Designing a minibinder against GTP cyclohydrolase 1

The surface that the binder covered on GTP cyclohydrolase 1 from Lactobacillales was a patchwork of strands, helices and loops, with methionines, prolines and aromatic rings lying among charged side chains. Nothing was measured at the bench: structures and outcomes alike came from computation.

Target sequence: MIDEKNQAKIEHAVREILSAVGEDPDRPGLVETPARVARMYAEVFATKTAAPFDNYKLFKVEHPTEMVLLKDIPFYSMCEHHLLPFFGTVQVAYVPQHEQVIGLSKIPRLIDYCSQQPNVQERLTVSIATELQRILDPAGIAVSITARHMCMEMRGVSKPGVHTESSYYSGQFKTDLDLKREFLQRIAK

Starting binder, 66 residues: SRKFSSMKDLMIHIMEFYYNKFYKNGKGDLGKGLSAEKLELMDKAFEEAKATNDAQIFFRIEEKIR

Folding the sequences together gives this model.
């Protein structure tokens, strides 16, 4: 979490940005903007300095299914290149191992944890898989992200509606092509 | 229930800019090619996204209409 001293640094920096673009940071429409941005960054970048993700529960299941799939999980993150958001959906699958499964509500929370820092979509995709591997040790993981990037849609030539896809596979999703194909078929719809 | 998400607040502002630039009043590069029915769906999605603080509602409907 960003402390009070560092939030004050962000406030000062935002005032400098406003002045540099030719604005008056003390005009009524902008006077509160530095503080708002500082609070927003404290929330949006909350996990950059946080402890490892530990808000999860594992359950013993004697005959787990071959694939646990969660799809269409909404996410938001900040692109580190322009500090503009990218957003969309995450699809996560794993093959249980050790007769263990993770509480389903914890996968969206893991995604939020990985998303709350400056990111690149490819790294976010890998980070989700890496954290899931650390906490659950499944036999395989598949992660797919489909996202829109506001840096492409709101600025420059403005290319609205472009989607960027990224994927990461480990374990059985790399070695069992029928399993990977099933995953891809299931998330296409 | 009532958890502030600064990202969600930011996304509403981005959605407002995006809607005004591309869709509002059937104007802009994306709105001028839409039927009145599709423009009404965009208007409804815009208002629902604002009411629920969830900009992705707007963008999901936009994807279906395009």
């Amino acid at each position: 979490m960003i402390d009070e001293k560092n939030q004050a640094k962000i406030e000062h920096a935002v005032r400098e940005i406003l002045s540099a673009v030719g604005e008056d940071p003390d005009r009524p429409g902008l006077v509160e903007t530095p503080a708002r941005v500082a609070r927003m960054y404290a929330e949006v970048f909350a996990t950059k300095t946080a402890a490892p993700f530990d808000n999860y529960k594992l359950f013993k299941v004697e005959h787990p299914t071959e694939m646990v799939l969660l799809k269409d999980i909404p996410f938001y993150s900040m692109c580190e290149h322009h500090l503009l958001p990218f957003f969309g959906t995450v699809q996560v699958a794993y093959v249980p191992q050790h007769e263990q499964v993770i509480g389903l509500s914890k996968i969206p929370r893991l995604i939020d944890y990985c998303s709350q820092q400056p990111n690149v979509q490819e790294r976010l995709t890998v980070s989700i898989a890496t954290e899931l591997q650390r906490i659950l040790d499944p036999a395989g993981i598949a992660v797919s992200i489909t996202a829109r990037h506001m840096c492409m849609e709101m600025r420059g030539v403005s290319k609205p509606g472009v989607h960027t896809e990224s994927s990461y596979y480990s374990g059985q999703f790399k070695t069992d092509l029928d399993l990977k194909r099933e995953f891809l078929q299931r998330i296409a719809k | 229930s009532r958890k502030f998400s600064s990202m969600k607040d930011l996304m509403i502002h981005i959605m407002e800019f995006y809607y005004n630039k591309f869709y509002k009043n059937g104007k802009g590069d994306l709105g001028k090619g839409l039927s009145a029915e599709k423009l009404e769906l965009m208007d409804k999605a815009f208002e629902e996204a604002k009411a629920t603080n969830d900009a992705q509602i707007f963008f999901r409907i936009e994807e279906k209409i395009r």

At the outset, the binder's first helix laid Met7, Leu10, Met11 and Ile14 across a largely nonpolar stretch of the target that included Met40, Val44, Tyr76, Pro85 and Met154. Its third helix brought Phe59 against the target's Phe87, and Glu62 and Glu63 to the target's Arg148. Each round mutated the current lead, initially this starting binder, and was judged against it.

1. Following Asp54→Phe/Glu62→Leu, the complex showed impaired predicted binding, and the starting binder remained the lead. Asp54, in a loop, had only grazed the target's Tyr76, while Glu62 in the third helix had formed a salt bridge with the target's Arg148. Leucine cannot pair with a charge, a plausible cost, but the variant could not be placed reliably and neither mutation was tested alone.

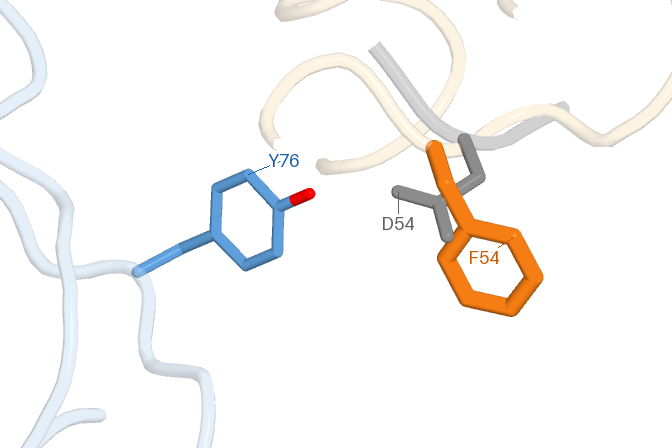
Asp54→Phe near the target's Tyr76, with the old side chain gray, the new one orange and target residues blue. Each close-up shows one of several predicted models, with close polar atoms joined by dashes; the text goes by what most predictions agree on, which may be fewer bonds.

2. The predicted outcome of Lys3→Phe/Phe22→Tyr/Gln56→Met for engagement of the target was an improvement, and this became the current lead. Near the start of the first helix, Phe3 settled against the target's Val44 and Gln116, where lysine had found no lasting partner. Tyr22 still lay against the target's Pro160 and added hydrogen bonds to the backbone of Glu153 and Ser158. In the third helix, Met56 kept contact with the target's Phe87 but gave up glutamine's contact with Tyr76 and its hydrogen bond to the Phe75 backbone. The credit could not be divided from this round alone.

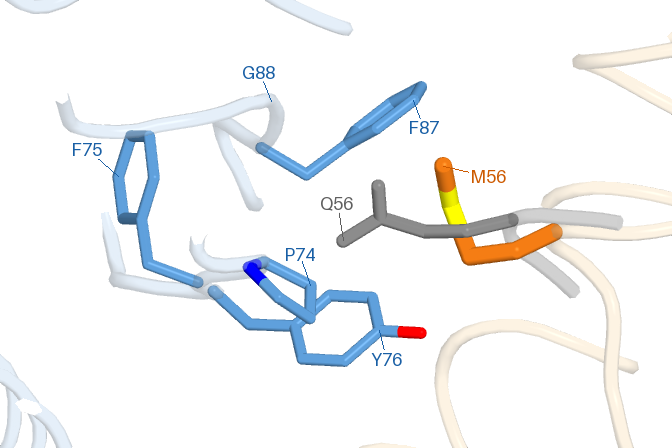
Gln56→Met beside the target's Phe75, Tyr76 and Phe87.

3. With Phe3→Lys in place, predicted binding fell. This lone reversal removed the contacts with the target's Val44 and Gln116 and showed that Phe3 had contributed to the preceding gain. A charged side chain probably suited this partly nonpolar patch less well than an uncharged one.

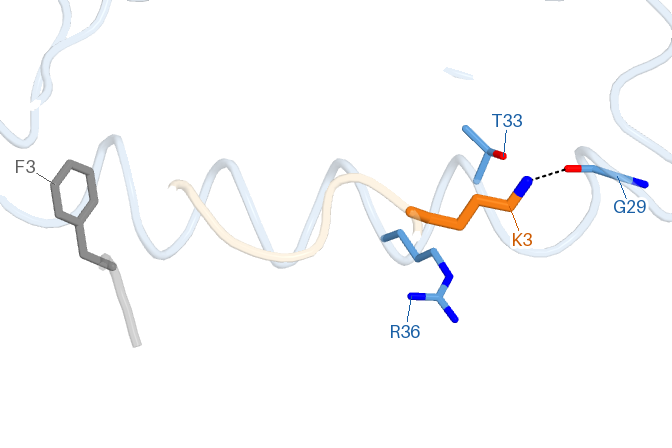
Phe3→Lys, with the old binder laid onto the new pose and the target's Gly29, Thr33 and Arg36 drawn.

4. With Arg2→Met/Phe3→Leu, the modelled hold of the binder on the target was essentially unchanged, so the lead stayed. Arg2's salt bridge to the target's Glu43 disappeared, and Leu3 made no persistent contact, although the binder's Arg66 gained a hydrogen bond to the target's Gly161 backbone. Since these losses were tolerated, lost ring contacts alone seemed insufficient to explain lysine's penalty.

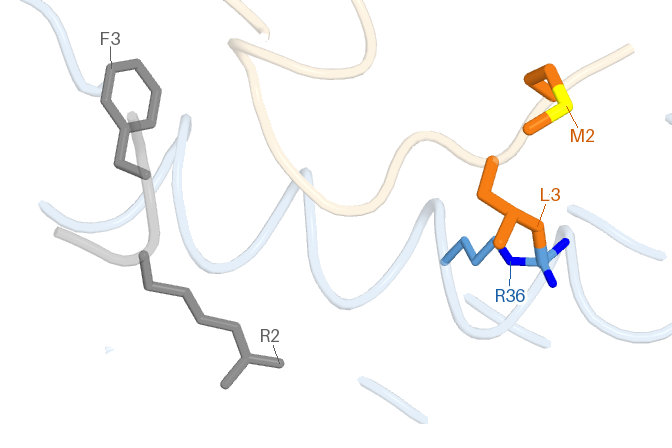
Arg2→Met/Phe3→Leu, with the old binder laid onto the new pose and the target's Arg36 drawn.

5. Met7→Pro was a probable large impairment of predicted binding, and no dependable model of the complex emerged. Met7 had reached from the first helix to the target's Val44 and Tyr76. The likely cause was the loss of this long nonpolar side chain, perhaps compounded by proline's tendency to disrupt helices.

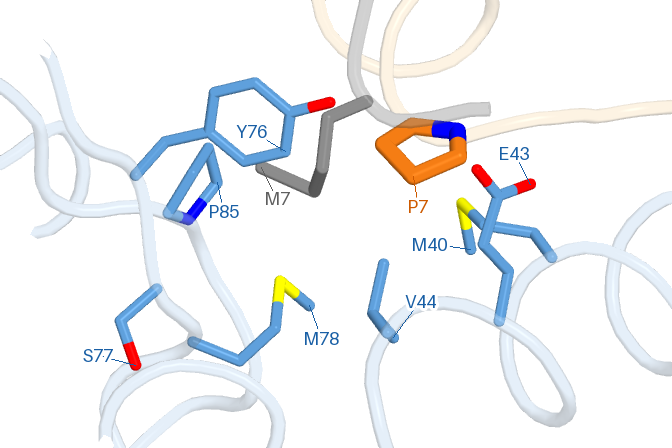
Met7→Pro among the target's Val44, Tyr76, Met78 and Pro85.

6. Following Ile14→Phe/Lys21→Asn/Tyr22→Phe, the complex showed about the same predicted binding, and the mutations were not kept. Phe14 preserved isoleucine's contacts with the target's Pro85, Met150 and Met154 and also reached Leu84. Asn21 lost lysine's faint contacts, while Phe22 stayed against the target's Pro160 without tyrosine's hydrogen bonds. Either these first-helix changes mattered little or they offset one another.

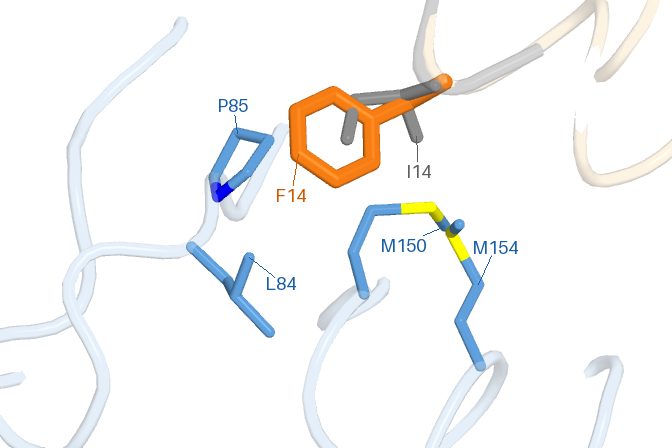
Ile14→Phe beside the target's Leu84, Pro85, Met150 and Met154.

7. The computed outcome of Phe3→Val/Ser6→Gln was no real change, and the lead stood. Val3 merely brushed the target's Asp112. Gln6 lay against the target's Arg39, Met40 and Glu43, and a hydrogen bond from its backbone to Glu43 replaced the one from serine's side chain. This broader contact may have compensated for the missing ring.

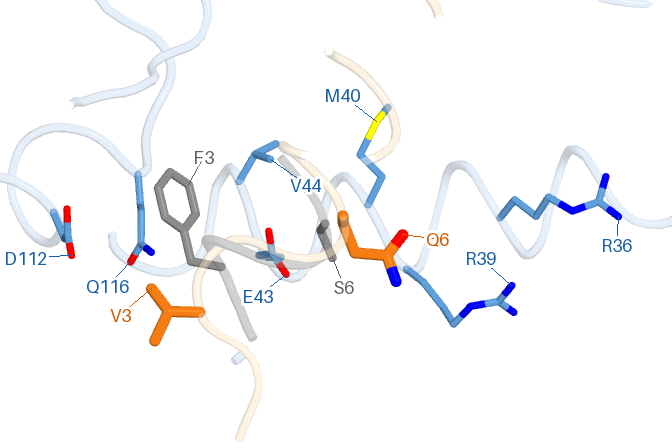
Phe3→Val/Ser6→Gln near the target's Arg39, Met40, Glu43, Val44 and Asp112.

8. With Phe3→Lys/Lys21→Gln in place, expected binding fell. Lys3 left the target's Val44 and Gln116 and scarcely reached Glu43, while Gln21 lost lysine's glancing contacts with the target's Glu153, Met154 and Ser158. New hydrogen bonds elsewhere did not rescue the design. Given round 3, Lys3 was a sufficient explanation.

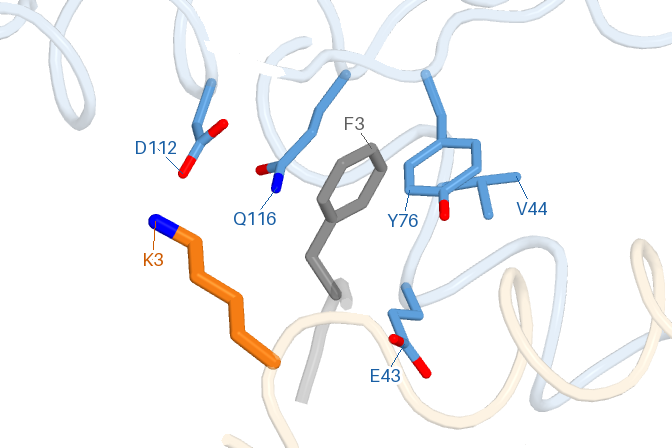
Phe3→Lys with the target's Glu43, Val44, Asp112 and Gln116.

9. With Phe3→Val/Met56→Val/Glu63→Trp, the binder's predicted hold loosened greatly, and its position became uncertain. Glu63 had formed a salt bridge with the target's Arg148 and a hydrogen bond with His163, so a bulky, uncharged tryptophan was a plausible culprit. However, valine at 56 is shorter than the methionine that had met the target's Phe87, and it favors helices less. Val3 had been tolerated in round 7, albeit alongside Gln6.

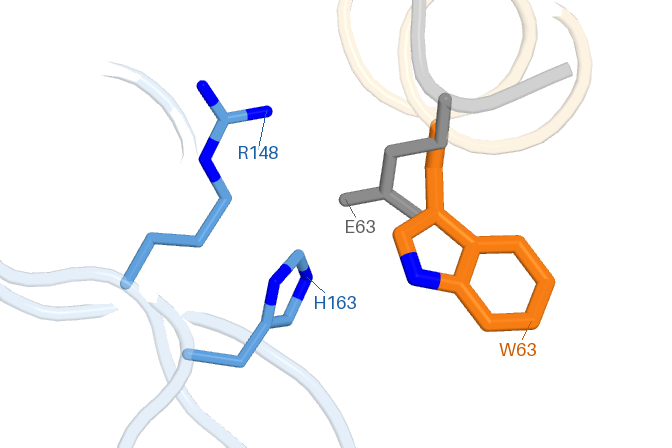
Glu63→Trp beside the target's Arg148 and His163.

10. Phe3→Lys/Lys21→Gln/Met56→Gln was a probable impairment in the modelled complex. Gln56 touched the target's Tyr76 as well as Phe87, but neither Lys3 nor Gln21 held a steady contact. The result resembled round 8, which lacked the mutation at 56, and so revealed no clear preference between glutamine and methionine there.

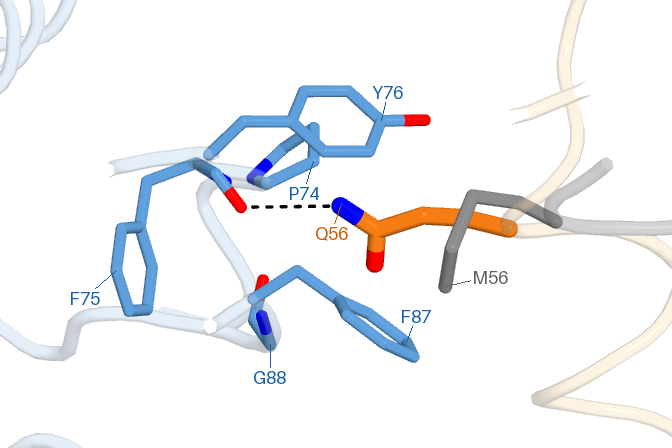
Met56→Gln beside the target's Tyr76 and Phe87.

11. Following Met7→Ala/Ile14→Phe/Ile65→Leu, predicted binding was severely impaired, with no trustworthy placement of the binder. Phe14 had been accommodated in round 6, and Ile65 in the third helix had made no lasting contact with the target. Suspicion therefore fell on Ala7, which suits a helix but is probably too short to fill methionine's place against the target's Val44 and Tyr76.

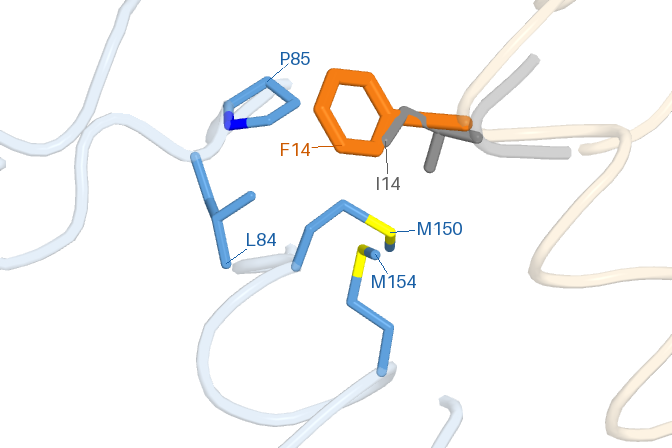
Ile14→Phe with the target's Leu84, Pro85, Met150 and Met154.

12. The predicted outcome of Met7→Asp/Glu63→Trp was a large loss, and the binding mode was unresolved. One mutation put a charge where methionine had met the target's Val44 and Tyr76; the other removed the charge that had paired with the target's Arg148. Either could have been responsible.

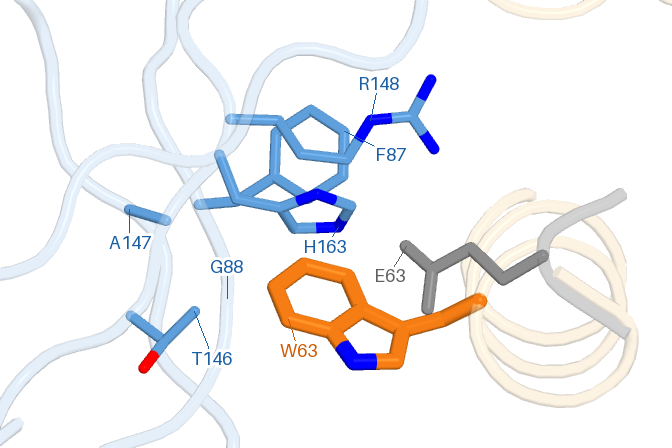
Glu63→Trp near the target's Phe87, Arg148 and His163.

13. With Met7→Glu in place, computed binding fell steeply, and the complex could not be modelled with confidence. Glutamate approaches methionine in length and readily forms helices, so the likely problem was a carboxylate against the target's Val44 and Tyr76. All the replacements of Met7 thus pointed to a need for both reach and nonpolar character.

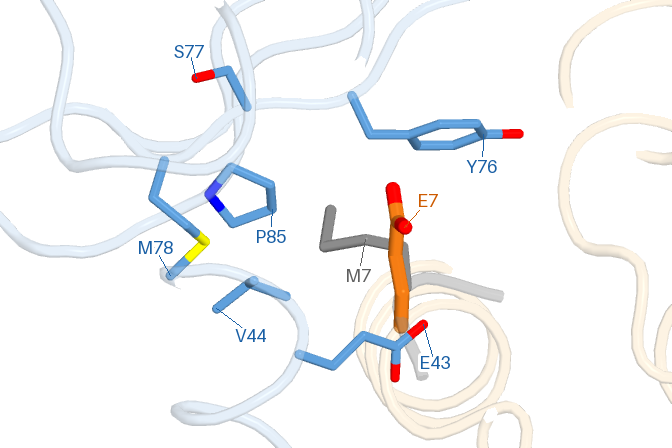
Met7→Glu among the target's Glu43, Val44, Tyr76 and Met78.

14. With Phe3→Trp/Tyr22→Leu, the binder's expected hold loosened. Trp3 retained the contacts with the target's Val44 and Gln116 and spread to Glu43, Asp112 and Ser115. Leu22, however, lost both the backbone hydrogen bonds and the contact with the target's Pro160. Because Phe22 had been tolerated in round 6, an aromatic ring against that proline may have mattered more than the hydroxyl, although a penalty from Trp3 could not be excluded.

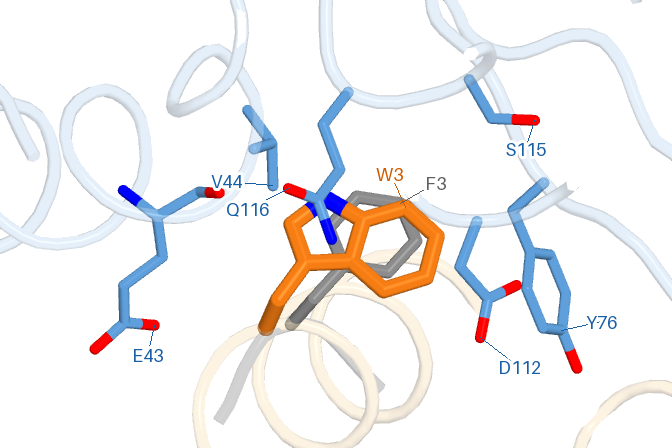
Phe3→Trp beside the target's Glu43, Val44, Asp112, Ser115 and Gln116.

15. Phe17→Trp was a probable improvement in predicted binding, and it joined the current lead. Both rings lay against the target's Met154 from the first helix, and the larger indole may have covered that side chain more fully. Elsewhere, the binder's Phe3, Phe4 and Lys8 gained contacts with the target's Asp112, Pro74 and Tyr76, respectively. The same gains had accompanied no improvement in round 6, so they did not settle the cause.

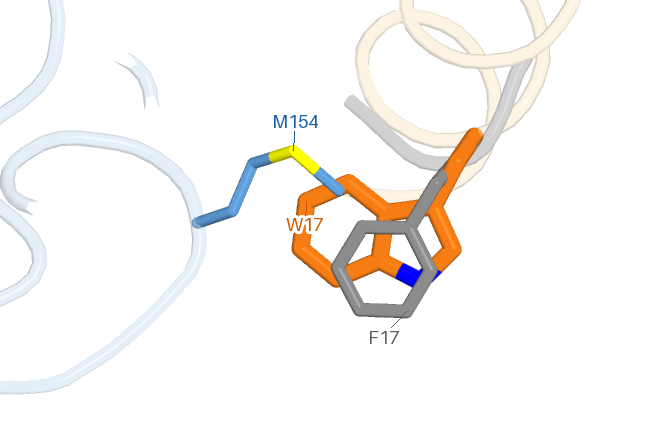
Phe17→Trp against the target's Met154.

16. Following Lys8→Gln/Glu63→Asp, the complex showed improved predicted binding, and both mutations were carried forward. Gln8 lay against the target's Tyr76 as lysine had, but without a positive charge. The shorter Asp63 kept the salt bridge to the target's Arg148 and the hydrogen bond to His163, while no longer resting against the histidine. The contacts offered no clear reason for the gain, and neither mutation was isolated.

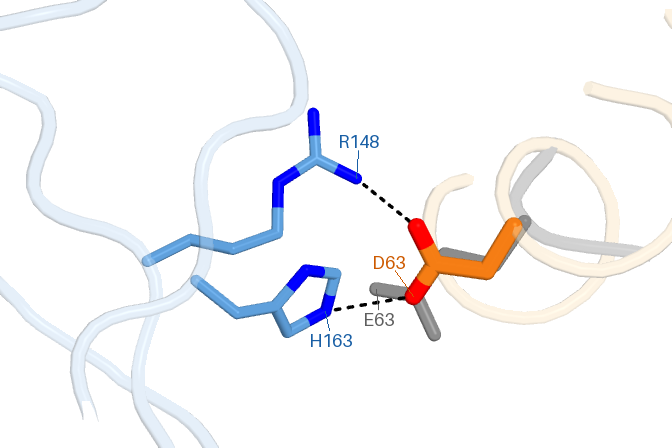
Glu63→Asp beside the target's Arg148 and His163.

17. The modelled outcome of Phe3→Lys/Asp63→Glu for engagement of the target was a large loss. Phe3 had by then been touching the target's Val44, Asp112, Ser115 and Gln116. Lysine kept none of these, and the neighboring Phe4 also left the target's Pro74 and Tyr76. Glu63 preserved the bonds to the target's Arg148 and His163, so the visible damage centered on the start of the first helix, although glutamate may have contributed.

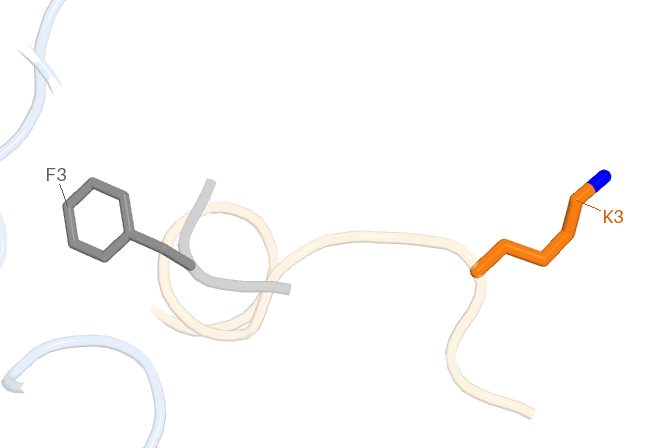
Phe3→Lys, with the old binder laid onto the new pose and no target residue near enough to be drawn.

18. With Arg2→Gln in place, predicted binding stayed level, and the lead was retained. Both side chains rested against the target's Glu43, suggesting that a positive charge was unnecessary at this end of the first helix.

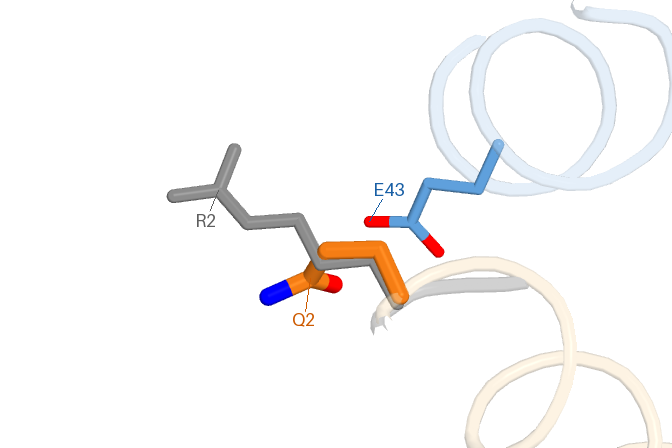
Arg2→Gln beside the target's Glu43.

The best design was the lead from round 16, carrying Lys3→Phe/Lys8→Gln/Phe17→Trp/Phe22→Tyr/Gln56→Met/Glu63→Asp. Its interface was modelled with confidence, and its predicted binding was far better than that of the starting binder.

Final binder: SRFFSSMQDLMIHIMEWYYNKYYKNGKGDLGKGLSAEKLELMDKAFEEAKATNDAMIFFRIEDKIR

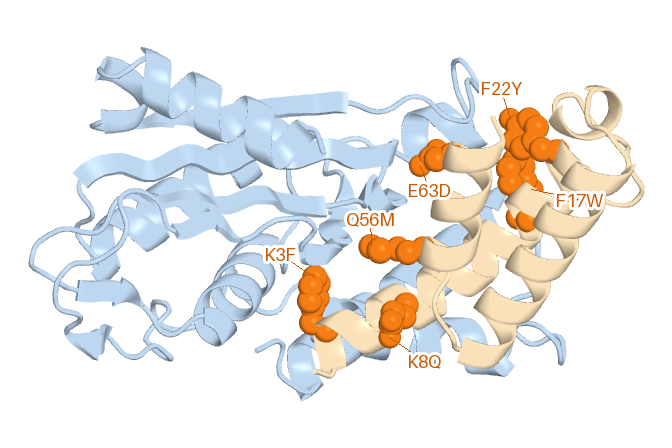
The whole final complex, with the target pale blue, the binder pale orange and side chains that differ from the start as orange spheres.

For this target, the predictions favored a nonpolar helical face with acidic residues off to one side. Met7 was the clearest requirement, supplying a long nonpolar side chain against the target's Val44, Tyr76 and Met78. The binder's Leu10, Met11 and Ile14 continued that face over the target's Pro85, while Met56 and Phe59 covered its Phe87, though their individual contributions were not established. Phenylalanine was preferred to lysine at binder position 3, tryptophan to phenylalanine at 17, and probably an aromatic ring at 22, against the target's Pro160. Carboxylates at 62 and 63 paired with the target's Arg148, and every variant that removed one fared worse, though always alongside other mutations. The predictions argued against lysine at 3, against charged, small or helix-breaking residues at 7 and, more tentatively, against trading either carboxylate for a nonpolar side chain.